The target was a YtkA-like domain-containing protein from Gloeobacterales.

Target sequence: MKPTQIATALLLSAMLVFPGFAYGKPKHGGQVVAVQGHQFELVVEPEAKGTHLDLFISDPSDKPVTTATVKMQVIGPDGQRTVLPLKYGGGHYTVVLPGAAKGEYKVVTLATVSGKKLNSRFNFNL

Starting minibinder: SLEERIARIQARLEAAYQAQMAYERAVQEPGQTEETRERNQRLYEAYLDIIDTLMDILAALQAQ

Co-folded model of the target and the binder:
């Protein structure tokens, strides 16, 4: 990696001074947010035939939440909103977002955990 | 039309999303009375219920 890329990463880290800094590092290389003691980590894996959205949820004791009902709103670069259910498997909740339109995506998740609703938000670019 | 219904639900989802964010911030506002904080918490939770319902409606419309 060239020094310029390292400096850019440091600048981006400094720009991310927000409430999420109170929580631990991402365990899976994604974006981490916290909601009422739960940690939500979104891993975005773009591939040729679709983008995998993998959501990891842990409870306040840092244990995986495996029994949630999870769905998300995905708002694409054109503003089109799609609702997708996520299925649990392999230690996380997952769905494949078809297509490869470039631009900014916003994700709003809704997880129902033992009757309690938790809402988390993420942004990513493709 | 189906397209008009989808657009209306998407607009309601955006409005509910913005309201839920505002009440999430309001619950955390320092210096408010316990009565005010409890009211803000109920509104935060009510908007999550609204969002849940609107997401189901949108999913059903998009499946047609």
């Amino acid at each position: 990696m060239k020094p310029t890329q390292i400096a850019t990463a440091l600048l981006l880290s400094a720009m991310l001074v927000f409430p999420g800094f109170a929580y631990g590092k991402p365990k899976h290389g994604g974006q981490v947010v916290a909601v009422q003691g739960h940690q939500f980590e979104l891993v975005v894996e773009p591939e040729a035939k679709g983008t995998h959205l993998d959501l990891f949820i842990s409870d306040p004791s840092d244990k995986p939440v495996t029994t949630a009902t999870v769905k998300m709103q995905v708002i694409g670069p054109d503003g089109q909103r799609t609702v997708l259910p996520l299925k649990y498997g392999g230690g996380h909740y997952t769905v494949v977002l078809p297509g490869a339109a470039k631009g900014e995506y916003k994700v709003v998740t809704l997880a129902t955990v033992s009757g309690k609703k938790l809402n988390s938000r993420f942004n990513f670019n493709l | 039309s189906l397209e008009e219904r989808i657009a209306r639900i998407q607009a309601r989802l955006e409005a509910a999303y913005q309201a839920q964010m505002a009440y999430e911030r309001a619950v955390q506002e320092p210096g408010q009375t316990e009565e005010t904080r409890e009211r803000n918490q109920r509104l935060y939770e009510a908007y999550l219920d609204i969002i849940d319902t609107l997401m189901d409606i949108l999913a059903a419309l998009q499946a047609q």

All structures and changes in binding described here were computed, and none was measured at the bench.

Our first mutant was L48N, on the binder's second helix, where Leu48 rested against the target's Lys117 and Asn119. As a result of the edit, predicted affinity increased. Asn48 lay against target Leu110 and Lys117 and hydrogen-bonded to Asn119. Perhaps a smaller side chain suited this largely polar patch better than leucine. This mutant became the parent.

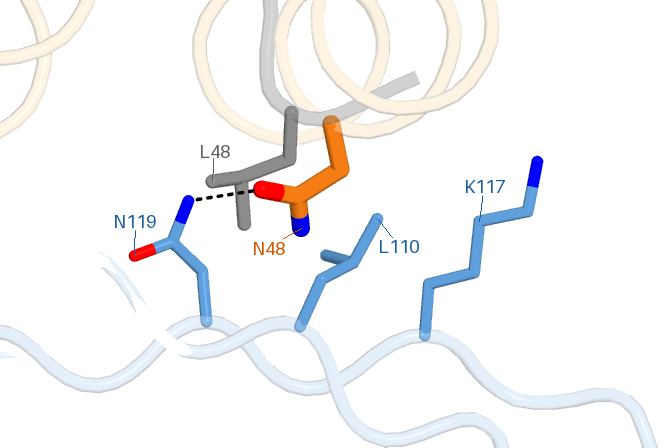
L48N, with the old side chain in gray, the new one in orange, and target Leu110, Lys117 and Asn119 in blue. Each close-up shows one of several predicted models, with close polar atoms joined by dashes; the text counts only contacts that most of the models share.

Q32D changed a glutamine in the binder's loop that had no lasting contact with the target. After this edit, the model showed a loss in affinity relative to the parent. Asp32 made no lasting contact either, so the cause was unclear, and we kept the parent.

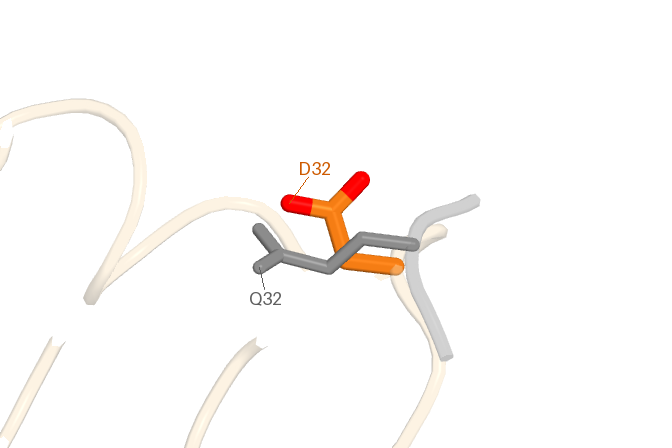
Q32D, with no target residue near enough to be drawn.

Y17E replaced a tyrosine on the first helix that lay against target Val108 and Arg121. The variant showed essentially unchanged predicted binding. Glu17 still touched Val108, and added a hydrogen bond to target Gln73 and a salt bridge to Arg121. Hydrogen bonds from binder Gln10 and Asn48 disappeared, possibly cancelling the gain. The parent stayed.

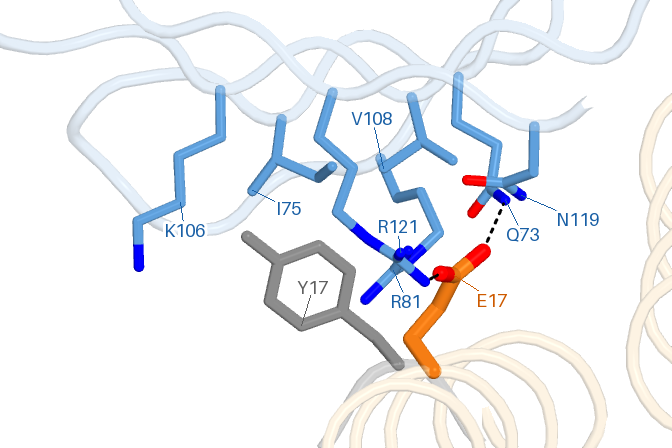
Y17E among target residues including Gln73, Val108 and Arg121.

One turn along, Met21 only grazed target Arg121. M21K was likely on par with the parent. Lysine settled against the arginine, but extra contact between like charges presumably offered little, and the edit was dropped.

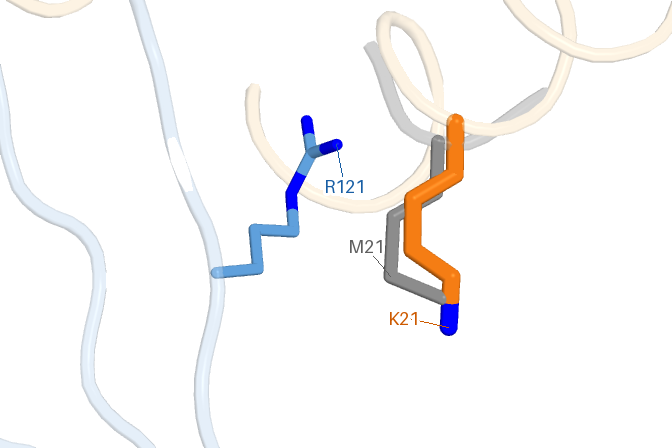
M21K beside target Arg121.

E24Y altered a first-helix glutamate that brushed target Pro19 and Arg121. It was likely a setback. The tyrosine found no steady partner, and losing a negative charge near the arginine may have mattered. We set it aside.

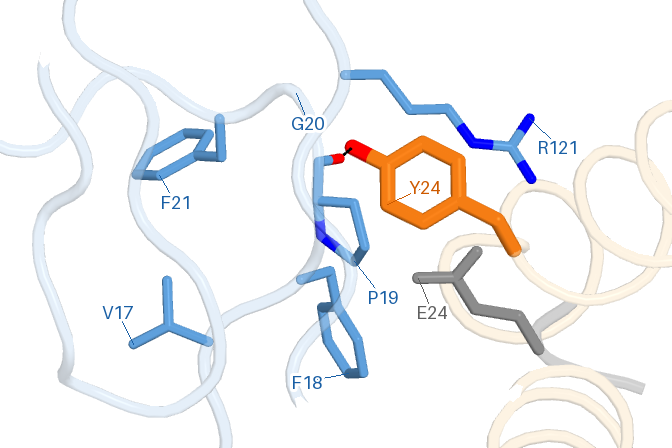
E24Y with target Val17 through Phe21, and Arg121.

E24Q+D49Q+M55Y changed that glutamate along with two second-helix residues. Asp49 formed a salt bridge with target Lys117, and Met55 nestled against target Lys71, Met72, Gln73 and Val83. As a result of these edits, predicted affinity fell sharply. The model could not place the binder reliably, so neither the lost charges nor the bulky ring could be singled out. None was kept.

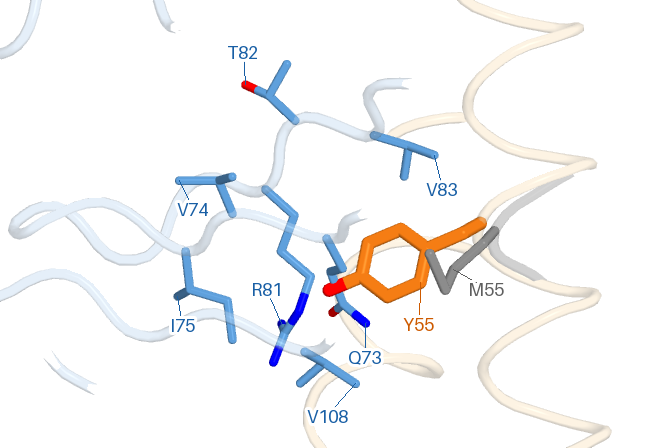
M55Y laid onto the parent's pose, near target Gln73, Arg81, Val83 and Val108.

D56Q removed a second-helix aspartate that paired with target Lys71. After the edit, the binder showed a predicted loss in affinity. Gln56 hardly reached the lysine, suggesting that the salt bridge had been useful, and Asp56 stayed.

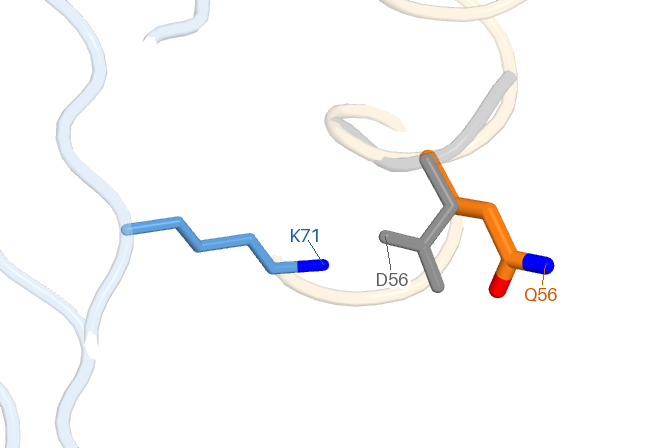
D56Q beside target Lys71.

M55I changed only the methionine lying across target Lys71, Met72, Gln73 and Val83. The variant showed far poorer predicted binding, with no dependable placement on the target. Isoleucine is also hydrophobic, but it is shorter and branches near the backbone, so the site probably needed methionine's reach and flexibility. We retained Met55.

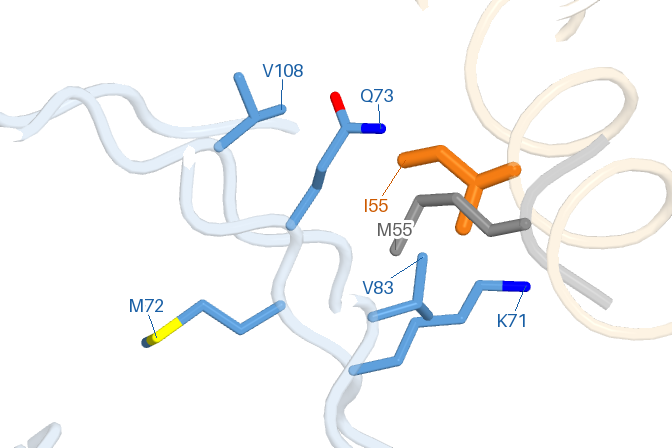
M55I with target Lys71, Met72, Gln73, Val83 and Val108.

Next came Q10S+Y17E+E45Q. On the first helix, Gln10 hydrogen-bonded to target Gln80 and Arg81, and Tyr17 leaned on target Val108 and Arg121. On the second, Glu45 hydrogen-bonded to target Gln36. This mutant was likely a better binder than the parent. Glu17 again engaged Gln73, Val108 and Arg121, while Ser10 and Gln45 made only glancing contacts. Elsewhere, binder Met55 regained contact with target Leu110. Since Y17E alone had been neutral, the gain apparently required at least one of the other edits. All three went into the new parent.

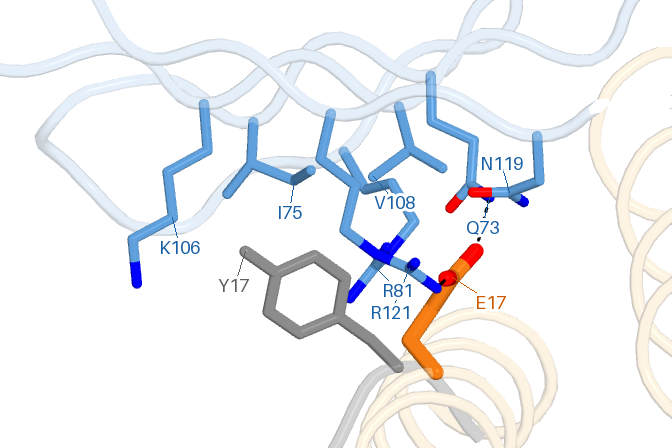
Y17E in the triple mutant, near target Gln73, Arg81, Val108 and Arg121.

L13I+Q20Y edited the first helix, where Leu13 touched target Gln73 and Arg81, and Gln20 hydrogen-bonded to target Asn119 and Arg121. The pair was likely a wash. Ile13 kept only Arg81, while Tyr20 lay against Asn119 and bonded to its backbone. Binder Glu17 traded its Arg121 salt bridge for a hydrogen bond to Asn119. Gains and losses may have balanced, and the parent stood.

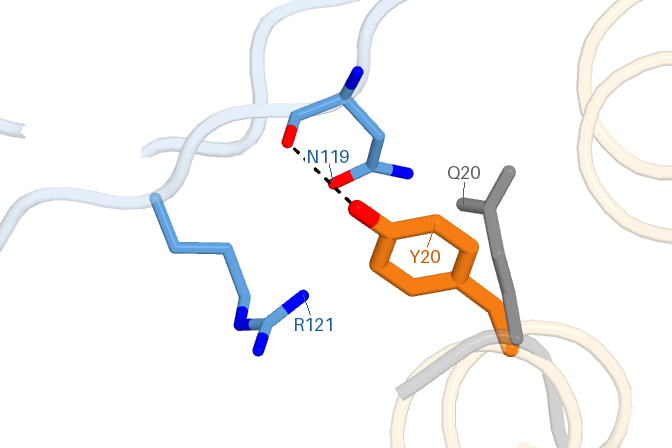
Q20Y with target Asn119 and Arg121.

E17Y put tyrosine back in place of the glutamate that contacted target Gln73, Val108 and Arg121. As a result, predicted affinity decreased steeply. Tyr17 still reached Gln73 and Val108, but the salt bridge was gone, and binder Leu13 lost its hold on target Gln73 and Arg81. These two residues had been interchangeable at position 17 earlier, so the glutamate's value seemed to depend on the rest of the binder, perhaps on having serine at position 10. Glu17 remained.

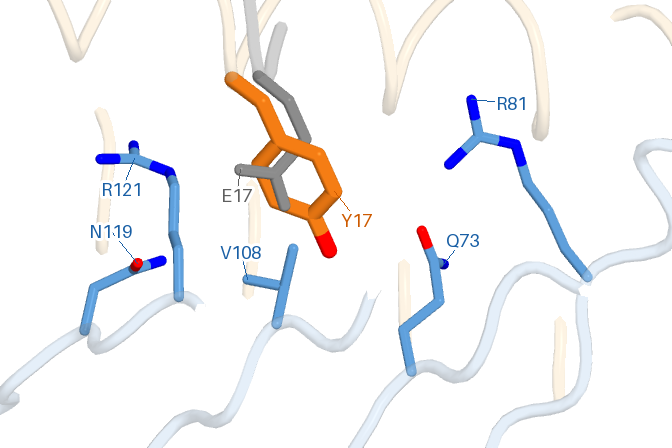
E17Y with target Gln73, Arg81, Val108, Asn119 and Arg121.

N48A trimmed the asparagine that now lay against target Lys117 and hydrogen-bonded to its backbone. After the edit, the binder showed predicted parity with the parent. Ala48 still touched Lys117, without the hydrogen bond. The earlier gain here may therefore have owed more to removing leucine's bulk than to adding a polar group. We stayed with Asn48.

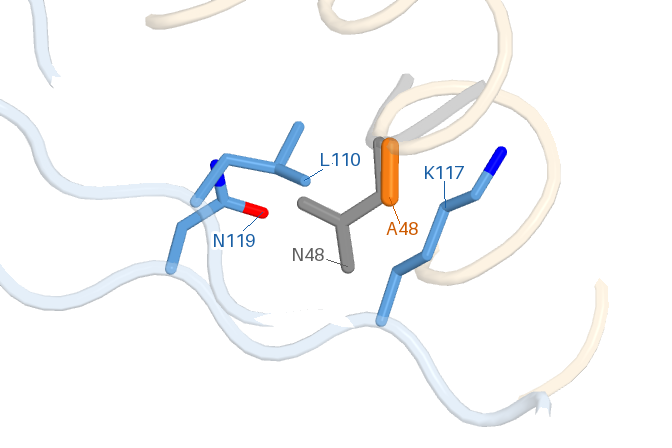
N48A with target Leu110, Lys117 and Asn119.

Q28E+Q62T changed a residue late in each helix. Gln28 had no stable target contact, whereas Gln62 hydrogen-bonded to the backbone of target Arg81 and Val83. The variant showed better predicted binding. Thr62 let go of the target, but Glu28 met target Gln36 and bonded to its backbone. Binder Gln41 also bonded to Gln36, binder Tyr44 to the backbone of target Asn119, and Glu17 switched its salt bridge to target Arg81. Firmer anchoring around Gln36 may explain the gain, though neither edit was tested alone. This became the parent.

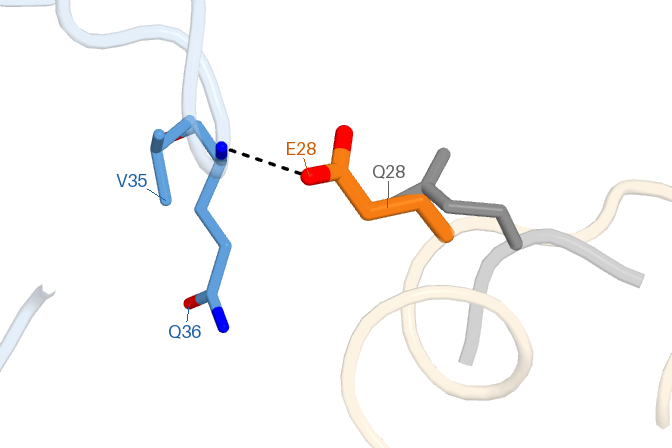
Q28E with target Val35 and Gln36.

M55L revisited the methionine, which now touched target Leu110 as well as Lys71, Met72, Gln73 and Val83. This mutant was likely a much poorer binder than the parent. Leucine missed Met72 and Gln73, and binder Leu13 and Glu17 also lost Gln73. As with isoleucine, a branched chain seemed unable to fill methionine's place, and we discarded it.

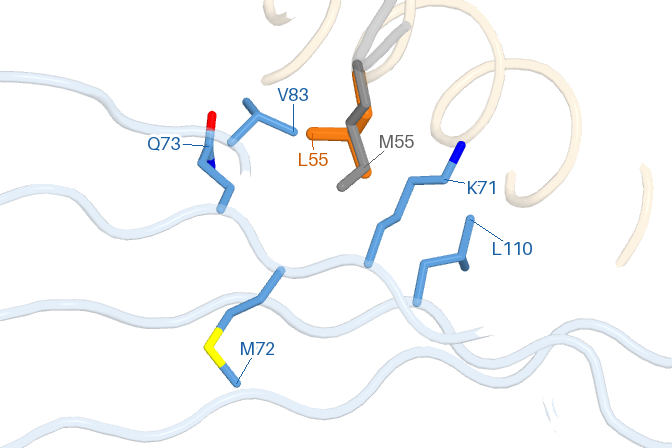
M55L with target Lys71, Met72, Gln73, Val83 and Leu110.

M21Y+Y44H+L58V spanned both helices. Met21 skimmed target Arg121, Tyr44 hydrogen-bonded to target Asn119, and Leu58 sat against target Arg81 and Val83. The combination was likely a major setback. The binder shifted, with Tyr21 only brushing target Val35 and Gln36, and His44 touching Gln36 instead of Asn119. Val58 kept its partners, but binder Leu13 and Glu17 came away from target Gln73. The shift may have been the problem, though no single edit could be blamed. The parent was unchanged.

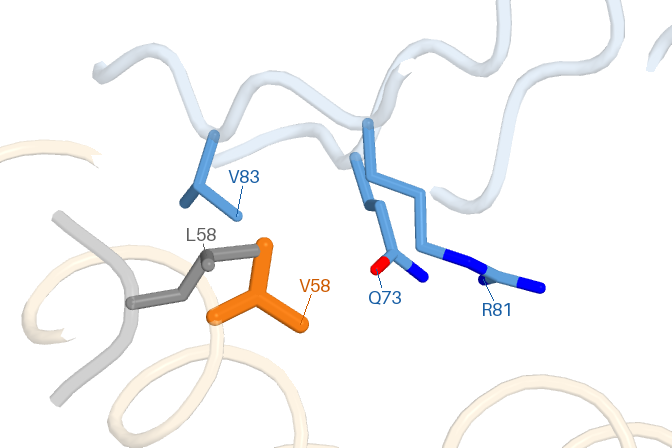
L58V with target Gln73, Arg81 and Val83.

S10L+D52Q+M55L combined that same methionine edit with changes to Ser10, which scarcely met target Arg81, and Asp52, a second-helix residue that touched target Leu110 and formed salt bridges with Lys71 and Lys117. As a result, predicted affinity dropped sharply, and no trustworthy binding position emerged. M55L alone had been very costly, so this told us little about the other two edits. None was carried forward.

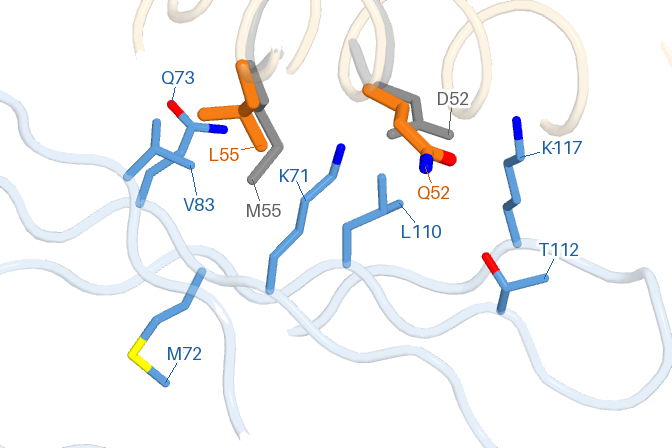
M55L+D52Q laid onto the parent's pose, near target Lys71, Gln73, Val83, Leu110 and Lys117.

E17Q+I51Q+D52N replaced three residues with amides. Glu17 engaged target Gln73, Arg81 and Val108, Ile51 on the second helix lightly touched target Gln73 and Asn119, and Asp52 bridged the target's Lys71 and Lys117. After these edits, the binder showed a large predicted loss in affinity. Gln17 and Gln51 hydrogen-bonded to Asn119, and Asn52 to Lys71, but the salt bridges at positions 17 and 52 vanished, and binder Glu28 left target Gln36. Neutral hydrogen bonds probably could not replace charge pairing on this basic surface, although the edits were not separated. We kept the parent.

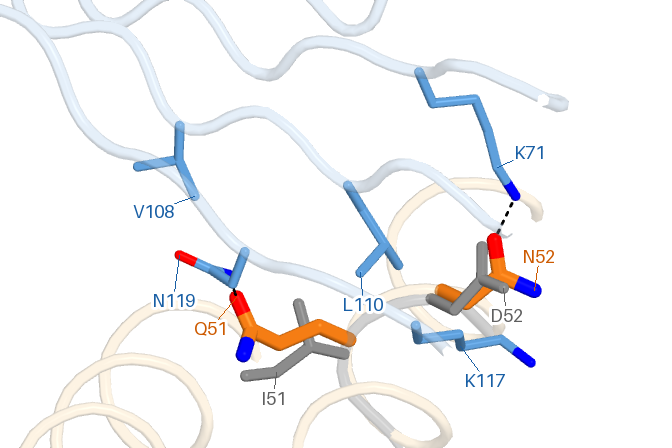
D52N+I51Q with target Lys71, Val108, Leu110, Lys117 and Asn119.

The best design overall was thus the Q28E+Q62T mutant, which carried Q10S+Y17E+Q28E+E45Q+L48N+Q62T relative to the start. It had a confidently modelled interface and was predicted to bind far better than the starting design.

Final sequence: SLEERIARISARLEAAEQAQMAYERAVEEPGQTEETRERNQRLYQAYNDIIDTLMDILAALTAQ

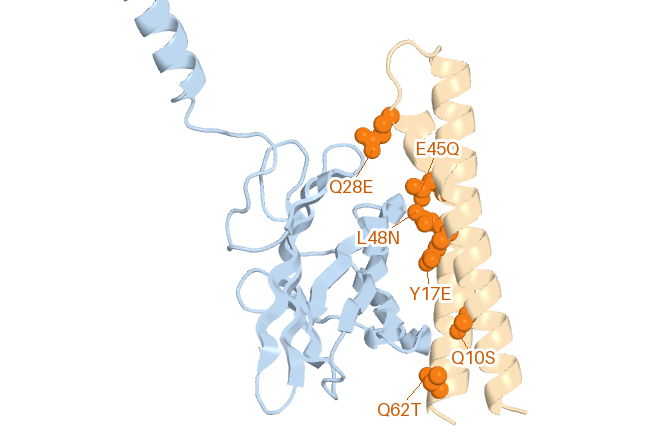
The final complex, with the target in pale blue, the binder in pale orange, and side chains that differ from the start as orange spheres.

So what did this target want? The predictions favored two helices laid across its strands, with a long, unbranched methionine at binder position 55 reaching target Lys71, Met72, Gln73, Val83 and Leu110. Beside it, hydrophobic Leu13, Leu58 and Ala59 on the binder covered the area around target Arg81 and Val83.

Around that core, they favored acidic side chains facing the target's basic ones: binder Asp49, Asp52 and Asp56 toward Lys117 and Lys71, Glu17 toward Arg81, and Glu24 toward Arg121. Single edits supported this at positions 24 and 56, and at 17 once Q10S and E45Q were present, while the case for 49 and 52 rested on contacts and combined edits. Binder Gln20, Glu28, Gln41, Tyr44 and Gln45 supplied hydrogen bonds to target Gln36, Lys117 and Asn119, and position 48 did well with a small residue, either asparagine or alanine.

The predictions argued against branched side chains at binder position 55, leucine at 48, aspartate at loop position 32, and giving up the acids that face the target's lysines and arginines.